The nanobody here lies across a largely hydrophobic face of the PH domain of mouse beta-2-syntrophin, where exposed tryptophans sit among smaller greasy side chains. Syntrophins are scaffold proteins best known as partners of dystrophin. Everything below is computed: the complexes are modelled, and each verdict is read from those models, with nothing measured at the bench.

Target, beta-2-syntrophin PH domain: EVKHIAWLAEQAKLDGGRQQWRPVLMAVTEKDLLLYDCMPWTRDAWASPCHSYPLVATRLVHSGSGCRSPSLGSDLTFATRTGSRQGIEMHLFRVETHRDLSTWTRILVQGCH

Starting nanobody: QVQLQESGGGLVQAGGSLRLSCAASGNIFRILGMGWYRQAPGKEREFVASIASNGVIKYADSVKGRFTISRDNAKNTVYLQMNSLKPEDTAVYYCAVLVILTRGGISVEIYWGQGTQVTVSS

Co-folded model of the target and the binder:
Amino acid sequence: EVKHIAWLAEQAKLDGGRQQWRPVLMAVTEKDLLLYDCMPWTRDAWASPCHSYPLVATRLVHSGSGCRSPSLGSDLTFATRTGSRQGIEMHLFRVETHRDLSTWTRILVQGCH
Amino acid sequence: QVQLQESGGGLVQAGGSLRLSCAASGNIFRILGMGWYRQAPGKEREFVASIASNGVIKYADSVKGRFTISRDNAKNTVYLQMNSLKPEDTAVYYCAVLVILTRGGISVEIYWGQGTQVTVSS
């Protein structure tokens, strides 16, 4: 069961050391945070997220305040930390509106803590 | 419970243009994306173009620079402007929509149109 699903951007590092914000479709289920890097037009695509992070091992570690001033840059971001046997992963996301930031922040605090 | 109404197909000479449209209606809480696929006889259905609700657009390499996808959010309608048509573009074109049907994120569904024939004569 999907609790919330929406498009947002994830910070990614490309070959050559460049950084970009790439669009991802993020879904939160009861147990998992799922990322899709393109529209999942088939059931097989839905079953194959590019990343799956268990909520029990995931923490919200940064949440921007939202900002009405565009000169401040990346204040519509939040970050997660996921622990596993392979180590710790940190991920930075950006949304388009303060409402979207508040929605994701609330859902992740409820699901991760 | 979602209906897709496609229009705009037909017969056109090479080099010509057509505009396809597809309107989604019914019990839709939110659209996540809309797009177009096509299928020529004897071939598998292939991706043509898509537009996500966040505005991200993708095209197949074979149509870049010739086709333009756009959307009217108020009407839940996607358009495909097809310019500089080639005989190789001959196919049945299918509209697709990825939707959320109900609040609470319970139902994410994919709907396909019945298809519209595009025929490009040399």
């Amino acid at each position: 069961e999907v609790k919330h699903i929406a498009w947002l951007a994830e910070q990614a590092k490309l070959d050559g050391g460049r950084q970009q914000w790439r669009p991802v479709l993020m879904a939160v289920t009861e147990k998992d945070l799922l990322l899709y890097d393109c529209m999942p037009w088939t059931r097989d695509a839905w079953a194959s997220p590019c990343h799956s992070y268990p909520l029990v091992a995931t923490r919200l570690v940064h949440s921007g305040s939202g900002c009405r001033s565009p000169s401040l840059g990346s204040d519509l971001t939040f970050a997660t930390r996921t622990g596993s046997r392979q180590g710790i992963e940190m991920h930075l996301f950006r949304v388009e509106t303060h409402r979207d930031l508040s929605t994701w922040t609330r859902i992740l605090v409820q699901g991760c803590h | 419970q979602v209906q897709l109404q496609e229009s705009g197909g037909g017969l056109v000479q090479a080099g010509g243009s057509l505009r396809l449209s597809c309107a989604a209606s019914g019990n839709i809480f939110r659209i996540l994306g809309m797009g177009w696929y096509r299928q020529a006889p004897g071939k598998e259905r292939e991706f043509v173009a898509s537009i996500a609700s966040n505005g991200v657009i993708k095209y197949a390499d074979s149509v870049k620079g010739r086709f333009t996808i756009s959307r009217d959010n108020a009407k839940n309608t996607v358009y495909l402007q097809m310019n500089s048509l080639k005989p190789e573009d001959t196919a049945v074109y299918y509209c697709a929509v990825l939707v959320i049907l109900t609040r609470g994120g319970i139902s994410v569904e994919i709907y396909w149109g019945q298809g519209t024939q595009v025929t490009v004569s040399s």

Residues are numbered sequentially along each chain, so the nanobody numbers don't follow an antibody scheme. On the target, the face is built from strand residues Ile5, Trp7 and Pro23, the loop residues Met39, Pro40 and Trp41, and Trp46 in a helix. On the starting binder, CDR1 places Leu32 against Ile5, and the backbone of Leu32 hydrogen-bonds to Trp7. CDR2 lays Ala52 and Asn54 on Trp7 and Val56 on Pro23. CDR3 does the most: Leu98 reaches Met39, Pro40, Trp41 and Trp46, while Ala96, Ile100, Val108 and Ile110 fill in around it. This design is the first current lead.

Weaker or stronger: the binder with M34F/S50F/A96L?

Prediction: Weaker, by a wide margin. The starting design stays the current lead. Ala96 in CDR3 rests on the target's Trp41, while Met34 in CDR1 and Ser50 in CDR2 only graze Met39 and Trp41. All three substitutions install larger side chains, and the model no longer settles on a trustworthy way of docking. A likely reason is crowding near Trp41, though the mutant can't say which substitution matters most.

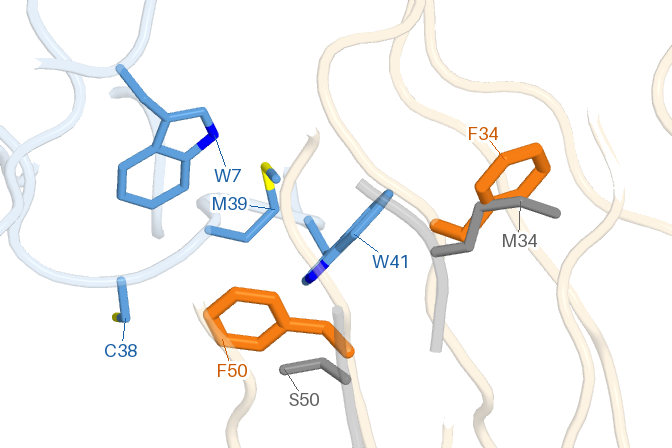
M34F and S50F near the target's Trp7, Cys38, Met39 and Trp41, with old side chains in gray, new ones in orange and target residues in blue. In every panel, a dashed line is a polar contact in that particular model; the discussion ignores those that don't recur across predictions.

Choose one label for G33S/L98Q/G105R: beneficial, detrimental, or neutral.

Prediction: Detrimental, and strongly so. The current lead is unchanged. Leu98 in CDR3 is the broadest contact in the interface, covering Met39, Pro40, Trp41 and Trp46. Gly33 in CDR1 lightly brushes Met39 and Trp41, and Gly105 in CDR3 has no lasting contact. With all three replaced, no reliable docked arrangement emerges. Glutamine is polar where leucine was greasy, which probably suits this hydrophobic pocket poorly, but the other two substitutions may share the blame.

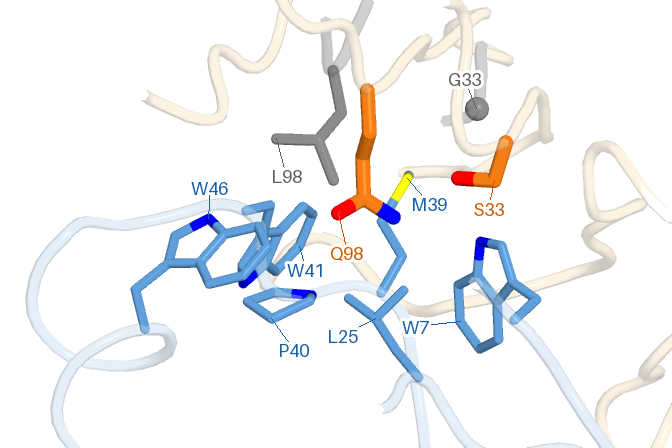
L98Q and G33S, drawn with the target's Trp7, Leu25, Met39, Pro40, Trp41 and Trp46.

Is G35R/V97L/L98N deleterious to binding of the target?

Prediction: Yes, deleterious. The current lead holds. This time the model does give a readable interface. Arg35 in CDR1 stacks on Trp41 and its side chain hydrogen-bonds to that residue's backbone. Asn98 bonds to the backbone of Pro40 and Trp41, yet it no longer packs on Pro40 or Trp46. Leu97 loses the light touch Val97 had on Trp41. Elsewhere, Arg30 and Ser53 pick up hydrogen bonds to Ile5 and Trp7, but Leu32 loses its backbone bond to Trp7, Tyr37 leaves Trp41 and Ala52 leaves Trp7. The new polar contacts apparently don't repay the lost hydrophobic ones.

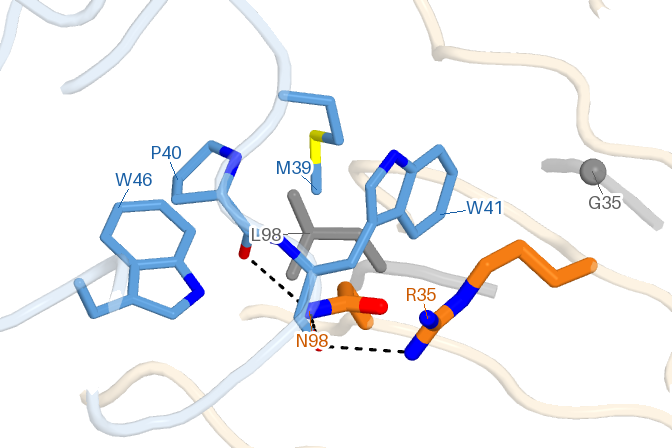
L98N and G35R around the target's Met39, Pro40, Trp41 and Trp46.

What's the likely effect of G33S/I100F/V108A?

Prediction: Likely a large loss in binding. The starting design remains the current lead. Ile100 and Val108, both in CDR3, pack on the target's Ile5 and Trp46 respectively, and Gly33 sits lightly by Met39 and Trp41. The mutant makes one CDR3 side chain bigger and the other smaller, and adds a hydroxymethyl group in CDR1. No dependable pose comes back, so there are no new contacts to compare. Altered side-chain sizes may spoil the fit, but the three effects can't be separated.

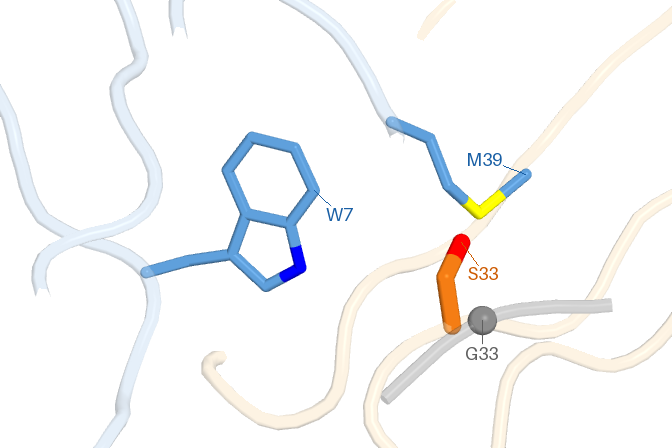
G33S beside the target's Trp7 and Met39.

Could A52S/N54I/V56T cost the binder some of its grip on the target?

Prediction: No, the grip tightens. This mutant becomes the current lead, and all three CDR2 substitutions carry forward. The contacts themselves change little: Ser52 and Ile54 still pack on Trp7, as Ala52 and Asn54 did, and Thr56 touches Pro23 more lightly than Val56. Isoleucine is greasier than asparagine, which is reasonable chemistry beside a tryptophan, but the contacts don't really account for the predicted gain or assign it to one position.

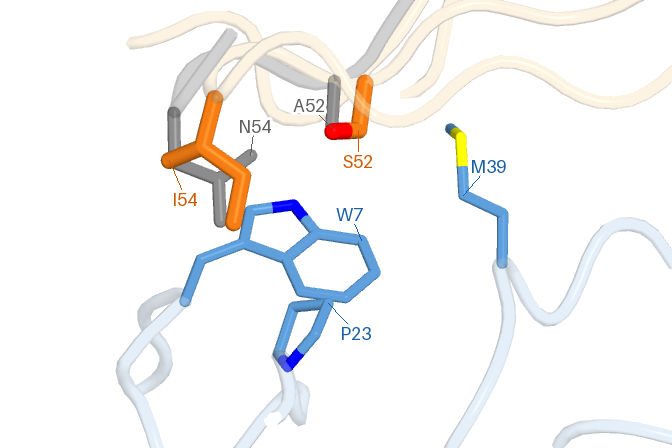
A52S and N54I with the target's Trp7, Pro23 and Met39.

Weaker or stronger: the binder with L32N/G35L/G104L?

Prediction: Much weaker. The current lead stays in place. In it, Leu32 of CDR1 packs on the target's Ile5 and Leu25, and its backbone bonds to Trp7. Gly35 just touches Trp41, and Gly104 in CDR3 has no settled contact. After the changes, the model offers no pose worth trusting. Asparagine is a polar replacement in a greasy spot, which may hurt, although leucine at position 35 also adds bulk close to Trp41.

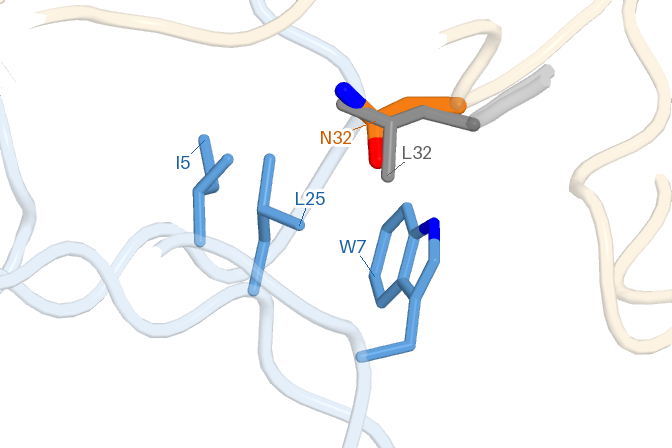
L32N laid onto the earlier design's pose, with the target's Ile5, Trp7 and Leu25.

Choose one label for L32W/I100M/I106Y: beneficial, detrimental, or neutral.

Prediction: Detrimental, by a large margin. Nothing carries forward. Leu32 and Ile100 both pack on the target's Ile5, and Ile106, further along CDR3, packs on Lys3 and His4. All three replacements still have substantial hydrophobic character, yet the docked arrangement becomes unreliable. That hints that shape matters here as well as greasiness, with tryptophan being far bulkier than leucine. The mutant doesn't isolate any one position.

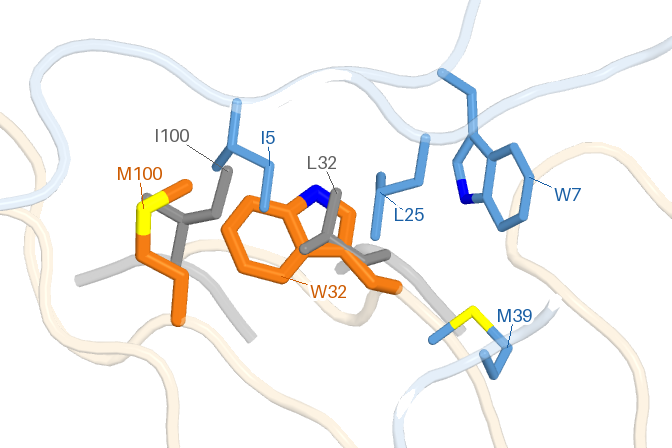
L32W and I100M near the target's Ile5, Trp7, Leu25 and Met39.

Is I106L/V108P deleterious to binding of the target?

Prediction: No, it is neutral. The current lead is kept as it was, so neither substitution carries forward. Leu106 moves its packing from Lys3 and His4 to Val2, while Pro108 still rests on Ile5 and Trp46 as Val108 did. Leu32 loses its contact with Ile5. One hydrophobic side chain replaces another at both CDR3 positions, which probably explains why so little changes overall.

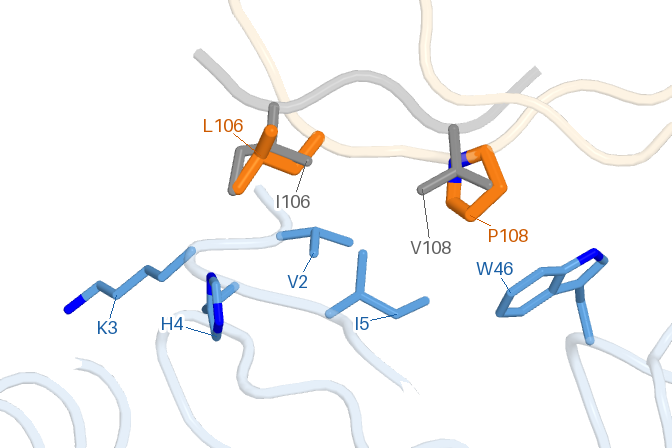
I106L and V108P against the target's Val2, Lys3, His4, Ile5 and Trp46.

What's the likely effect of I106L/I110T?

Prediction: Likely a gain in binding. This mutant is the new current lead, adding Leu106 and Thr110 to the CDR2 changes. Leu106 again swaps Lys3 and His4 for Val2. Thr110, also in CDR3, keeps packing on Trp41 and adds a side-chain hydrogen bond to that residue's backbone. Isoleucine has no polar group to make such a bond, so threonine is a plausible source of the predicted gain. The pair was changed together, however, so that remains an inference.

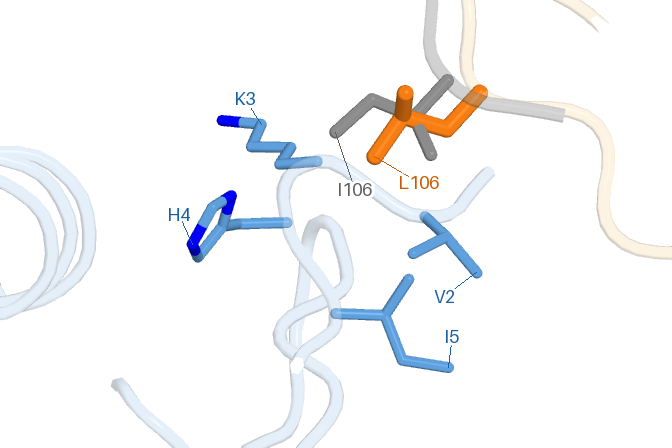
I106L with the target's Val2, Lys3, His4 and Ile5.

Could S52A/I54N/L106I cost the binder some of its grip on the target?

Prediction: No, the grip stays as before. The current lead doesn't change. Each substitution restores the residue found in the starting design. Ala52 and Asn54 pack on Trp7 just as Ser52 and Ile54 do, and Ile106 covers Val2 and His4 where Leu106 covers Val2 alone. Such similar contacts fit a neutral result. They also suggest that none of these three changes is decisive in this setting, though small opposing effects could be hidden.

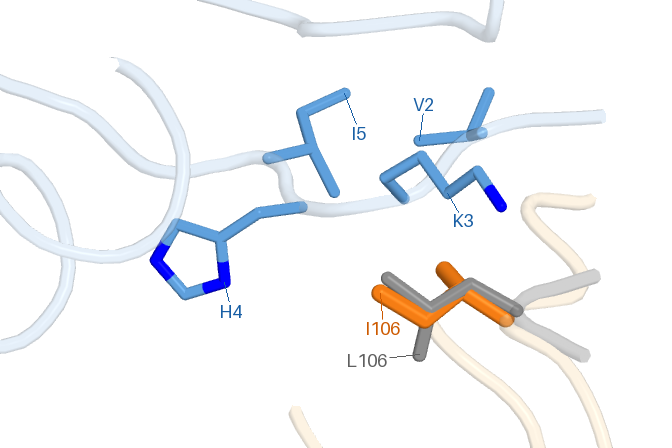
L106I with the target's Val2, Lys3, His4 and Ile5.

Weaker or stronger: the binder with L32R/L98R/T110I?

Prediction: Far weaker. The current lead stands. Leu32 packs on Ile5 and Leu25, Leu98 spans Met39 to Trp46, and Thr110 both packs on Trp41 and bonds to its backbone. The mutant puts positive charge at two greasy positions and removes threonine's hydroxyl. No credible docked pose survives. Burying charge against hydrophobic residues is usually costly, so the arginines are likely culprits, but the loss can't be divided among the three.

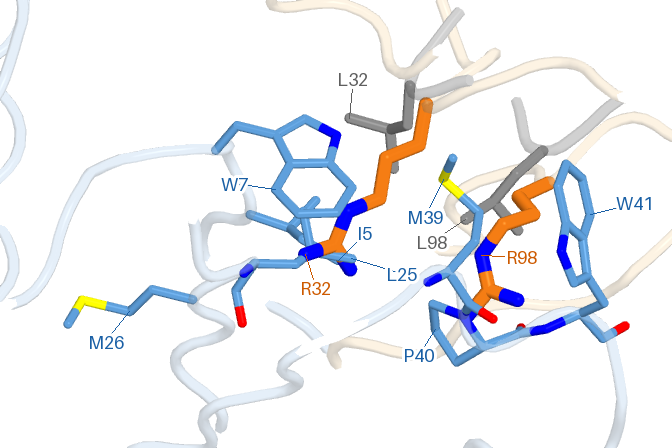
L98R and L32R laid onto the earlier design's pose, with the target's Ile5, Trp7, Leu25, Met26, Met39, Pro40 and Trp41.

Choose one label for L32V/S53A/L98H: beneficial, detrimental, or neutral.

Prediction: Detrimental, again by a wide margin. No substitution is kept. Valine at position 32 is still hydrophobic but shorter than leucine, histidine at position 98 is more polar, and Ser53 in CDR2 only skims Trp7 to begin with. The model loses a dependable pose. The polar histidine, placed where Leu98 had met Met39, Pro40, Trp41 and Trp46, is a reasonable suspect, but the shorter valine could contribute too.

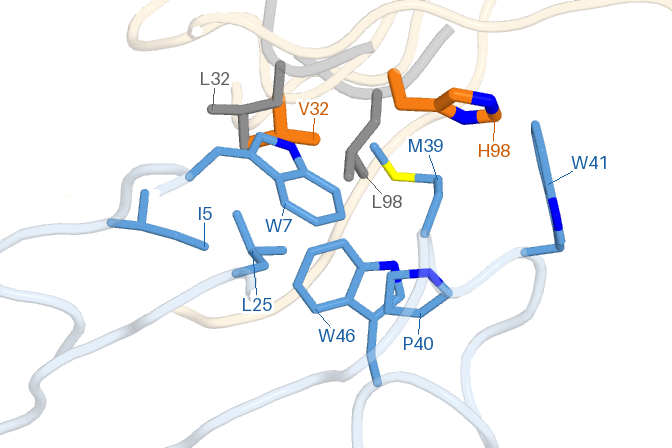
L32V and L98H near the target's Ile5, Trp7, Leu25, Met39, Pro40, Trp41 and Trp46.

Is S52A/K58N/G104L deleterious to binding of the target?

Prediction: No, it is neutral. The current lead is retained unchanged. Ala52 packs on Trp7 as Ser52 does. Lys58 in CDR2 had a side-chain hydrogen bond to the backbone of Asp37, and Asn58 makes no lasting contact at all. Position 104 in CDR3 stays clear of the target with either glycine or leucine. The lysine's bond is apparently worth little here, unless another of the substitutions makes up for its loss.

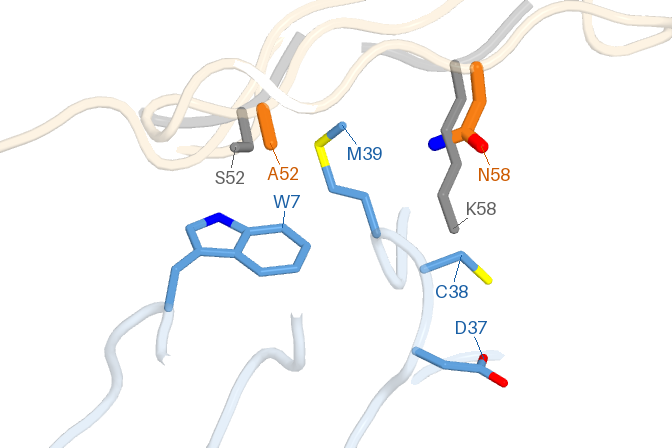
S52A and K58N with the target's Trp7, Asp37, Cys38 and Met39.

What's the likely effect of S52T/I100Y?

Prediction: Likely a loss in binding. The current lead stays. On paper the interface looks richer: Thr52 packs on Met39 as well as Trp7, and Tyr100 packs on His4 and Ile5 while its side chain hydrogen-bonds to the backbone of Lys3. Ile100 had only Ile5. The listed contacts therefore don't explain the predicted loss. It is a useful reminder that more contacts needn't mean a better interface.

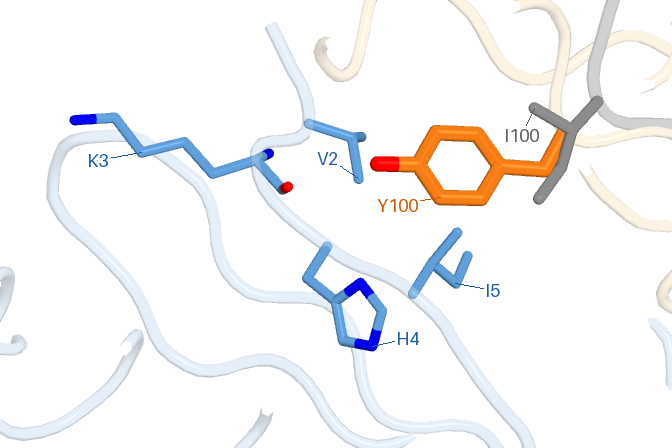
I100Y with the target's Val2, Lys3, His4 and Ile5.

Could G35H/L98R/V108N cost the binder some of its grip on the target?

Prediction: Yes, the grip loosens, and by a lot. The current lead is untouched. Gly35 lightly meets Trp41, Leu98 covers the Met39 to Trp46 region, and Val108 packs on Ile5 and Trp46. Each replacement is more polar, and the docked arrangement can no longer be relied on. Polar or charged groups facing this greasy surface are the probable problem, with no way to rank the three from this mutant alone.

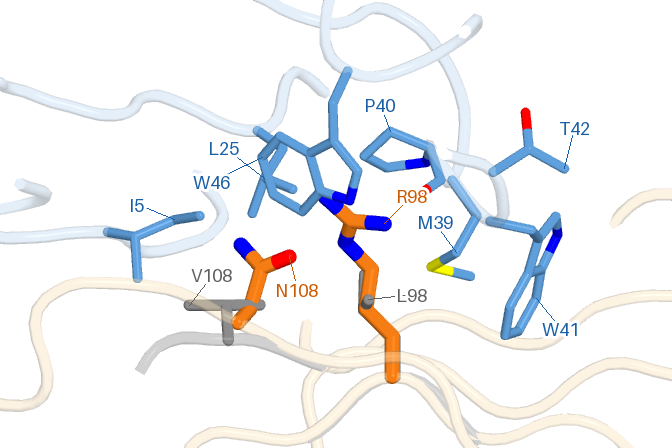
L98R and V108N laid onto the earlier design's pose, with the target's Ile5, Leu25, Met39, Pro40, Trp41, Thr42 and Trp46.

Weaker or stronger: the binder with L32F/I54K/T56I?

Prediction: Weaker, and markedly. None of it carries forward. Phe32 replaces the leucine that packs on Ile5 and Leu25, Lys54 brings a charge to the side chain resting on Trp7, and Ile56 replaces the threonine beside Pro23. The model finds no pose it can support. Phenylalanine is hydrophobic but larger and flatter than leucine, so a poorer fit is possible, as is a penalty for the lysine.

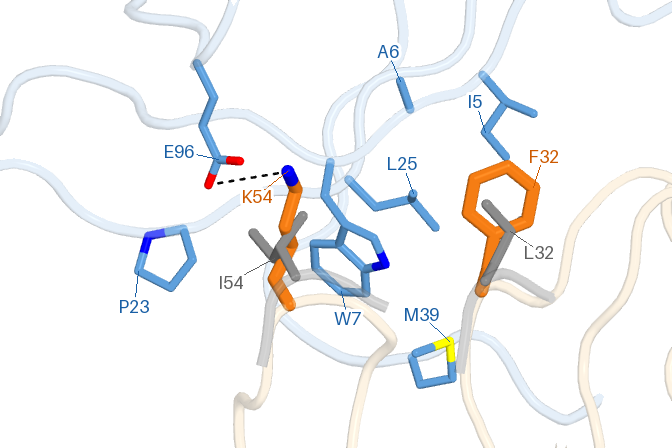
L32F and I54K near the target's Ile5, Ala6, Trp7, Pro23, Leu25, Met39 and Glu96.

Choose one label for L32M/G35Y/I51V: beneficial, detrimental, or neutral.

Prediction: Detrimental, with a large drop. The current lead remains. Methionine is close to leucine in character, and Ile51 in CDR2 barely meets Met39, so those two changes look mild. Tyrosine at position 35 is a much bigger step from glycine, right beside Trp41. No trustworthy pose results. The added bulk at 35 is the likeliest reason, though the mutant doesn't prove it.

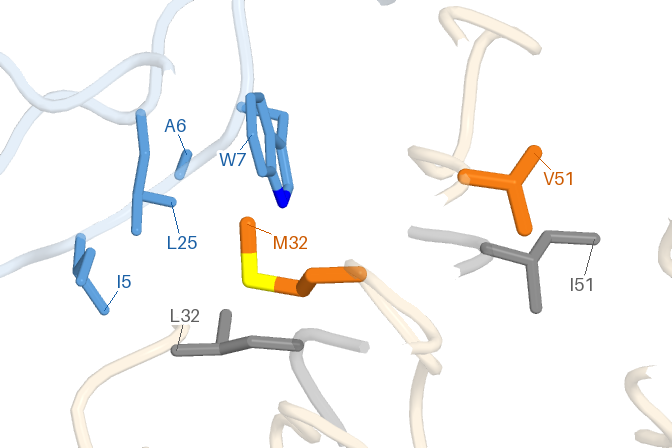
L32M and I51V with the target's Ile5, Ala6, Trp7 and Leu25.

Is V97Y/S107I/V108P deleterious to binding of the target?

Prediction: No; it is advantageous. This mutant becomes the current lead, with all three CDR3 substitutions carried forward. The direct contacts hardly advertise it: Tyr97 touches Trp41 as lightly as Val97 did, Ile107 has no steady contact, and Pro108 keeps Trp46 but gives up Ile5. Nearby, Leu106 gains a backbone-to-backbone hydrogen bond with Val2. That bond may contribute, perhaps through a loop held differently, but the gain can't be pinned on one substitution.

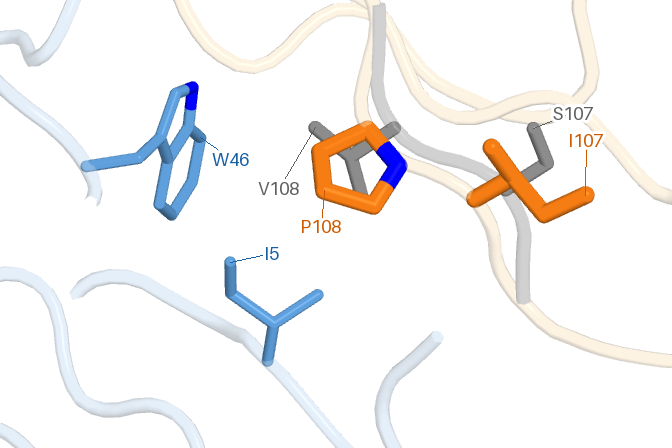
V108P and S107I beside the target's Ile5 and Trp46.

What's the likely effect of G35A/G105L?

Prediction: Likely a large loss in binding. The current lead stays as it is. Ala35 packs on Trp41 where Gly35 only touched it, and Leu105 grazes Glu1 just as Gly105 did. The damage shows elsewhere: Leu32 loses Ile5 and Leu25, and Ile100 loses Ile5. Even a single methyl group at position 35 may be enough to disturb the fit, although leucine at 105 can't be excluded.

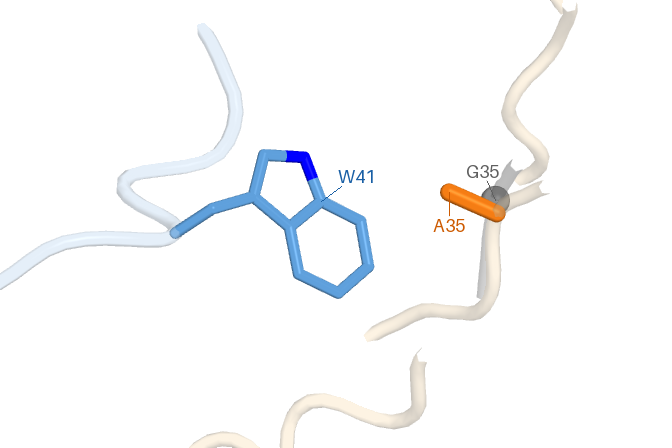
G35A beside the target's Trp41.

The best design overall is therefore the current lead carrying A52S/N54I/V56T, I106L/I110T and V97Y/S107I/V108P. It is predicted to bind far better than the starting nanobody, with a confidently modelled interface. Whether it binds in reality is unknown.

Final nanobody: QVQLQESGGGLVQAGGSLRLSCAASGNIFRILGMGWYRQAPGKEREFVASISSIGTIKYADSVKGRFTISRDNAKNTVYLQMNSLKPEDTAVYYCAYLVILTRGGLIPETYWGQGTQVTVSS

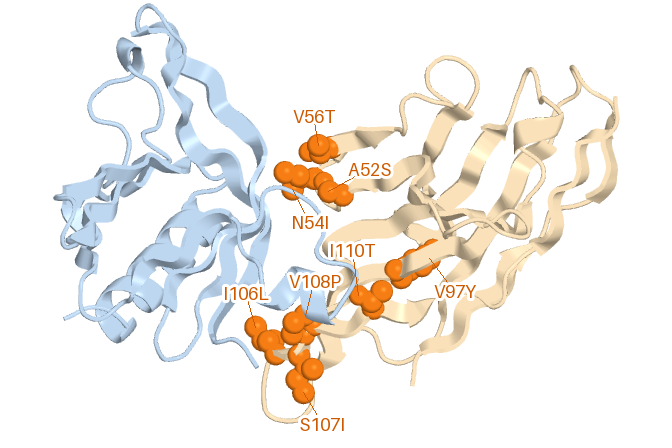
The whole final complex, with the target in pale blue, the binder in pale orange and the side chains that differ from the start shown as orange spheres.

What does this target want from a binder? The predictions favor a snug hydrophobic surface against Ile5, Trp7, Met39, Trp41 and Trp46, with a few well-placed hydrogen bonds at its edges.

Leu98 is the broadest contact, and the predictions favor keeping it greasy. Asparagine, glutamine, histidine and arginine there all came with losses, though always alongside other substitutions, and no other hydrophobic residue was tried. Leu32 also looks worth keeping: mutants with polar, smaller, larger or even similar hydrophobic replacements all fared much worse, again never in isolation. Ile100 belongs with them, since phenylalanine, methionine and tyrosine each appeared in losing mutants.

Close to Trp41, small is favored. Every mutant that replaced Gly35 lost, including the one with alanine, and both carrying G33S did too. Larger side chains at 34, 50 and 96 were tried only as a set, so that warning is looser. At 110, threonine is a good candidate because it packs on Trp41 and hydrogen-bonds to its backbone.

Other positions are more forgiving. Serine and alanine at 52, isoleucine and asparagine at 54, and leucine and isoleucine at 106 seem nearly interchangeable in the settings tried. Lys58 may be dispensable. Proline at 108 appeared in one neutral mutant and one improved one, whereas alanine and asparagine there appeared only in losing company.

The things to avoid, as far as the predictions go, are charge or strong polarity facing the tryptophans, added bulk at the CDR1 glycines, and trading core hydrophobic packing for extra hydrogen bonds. Where substitutions came together, the next useful step would be to test them one at a time.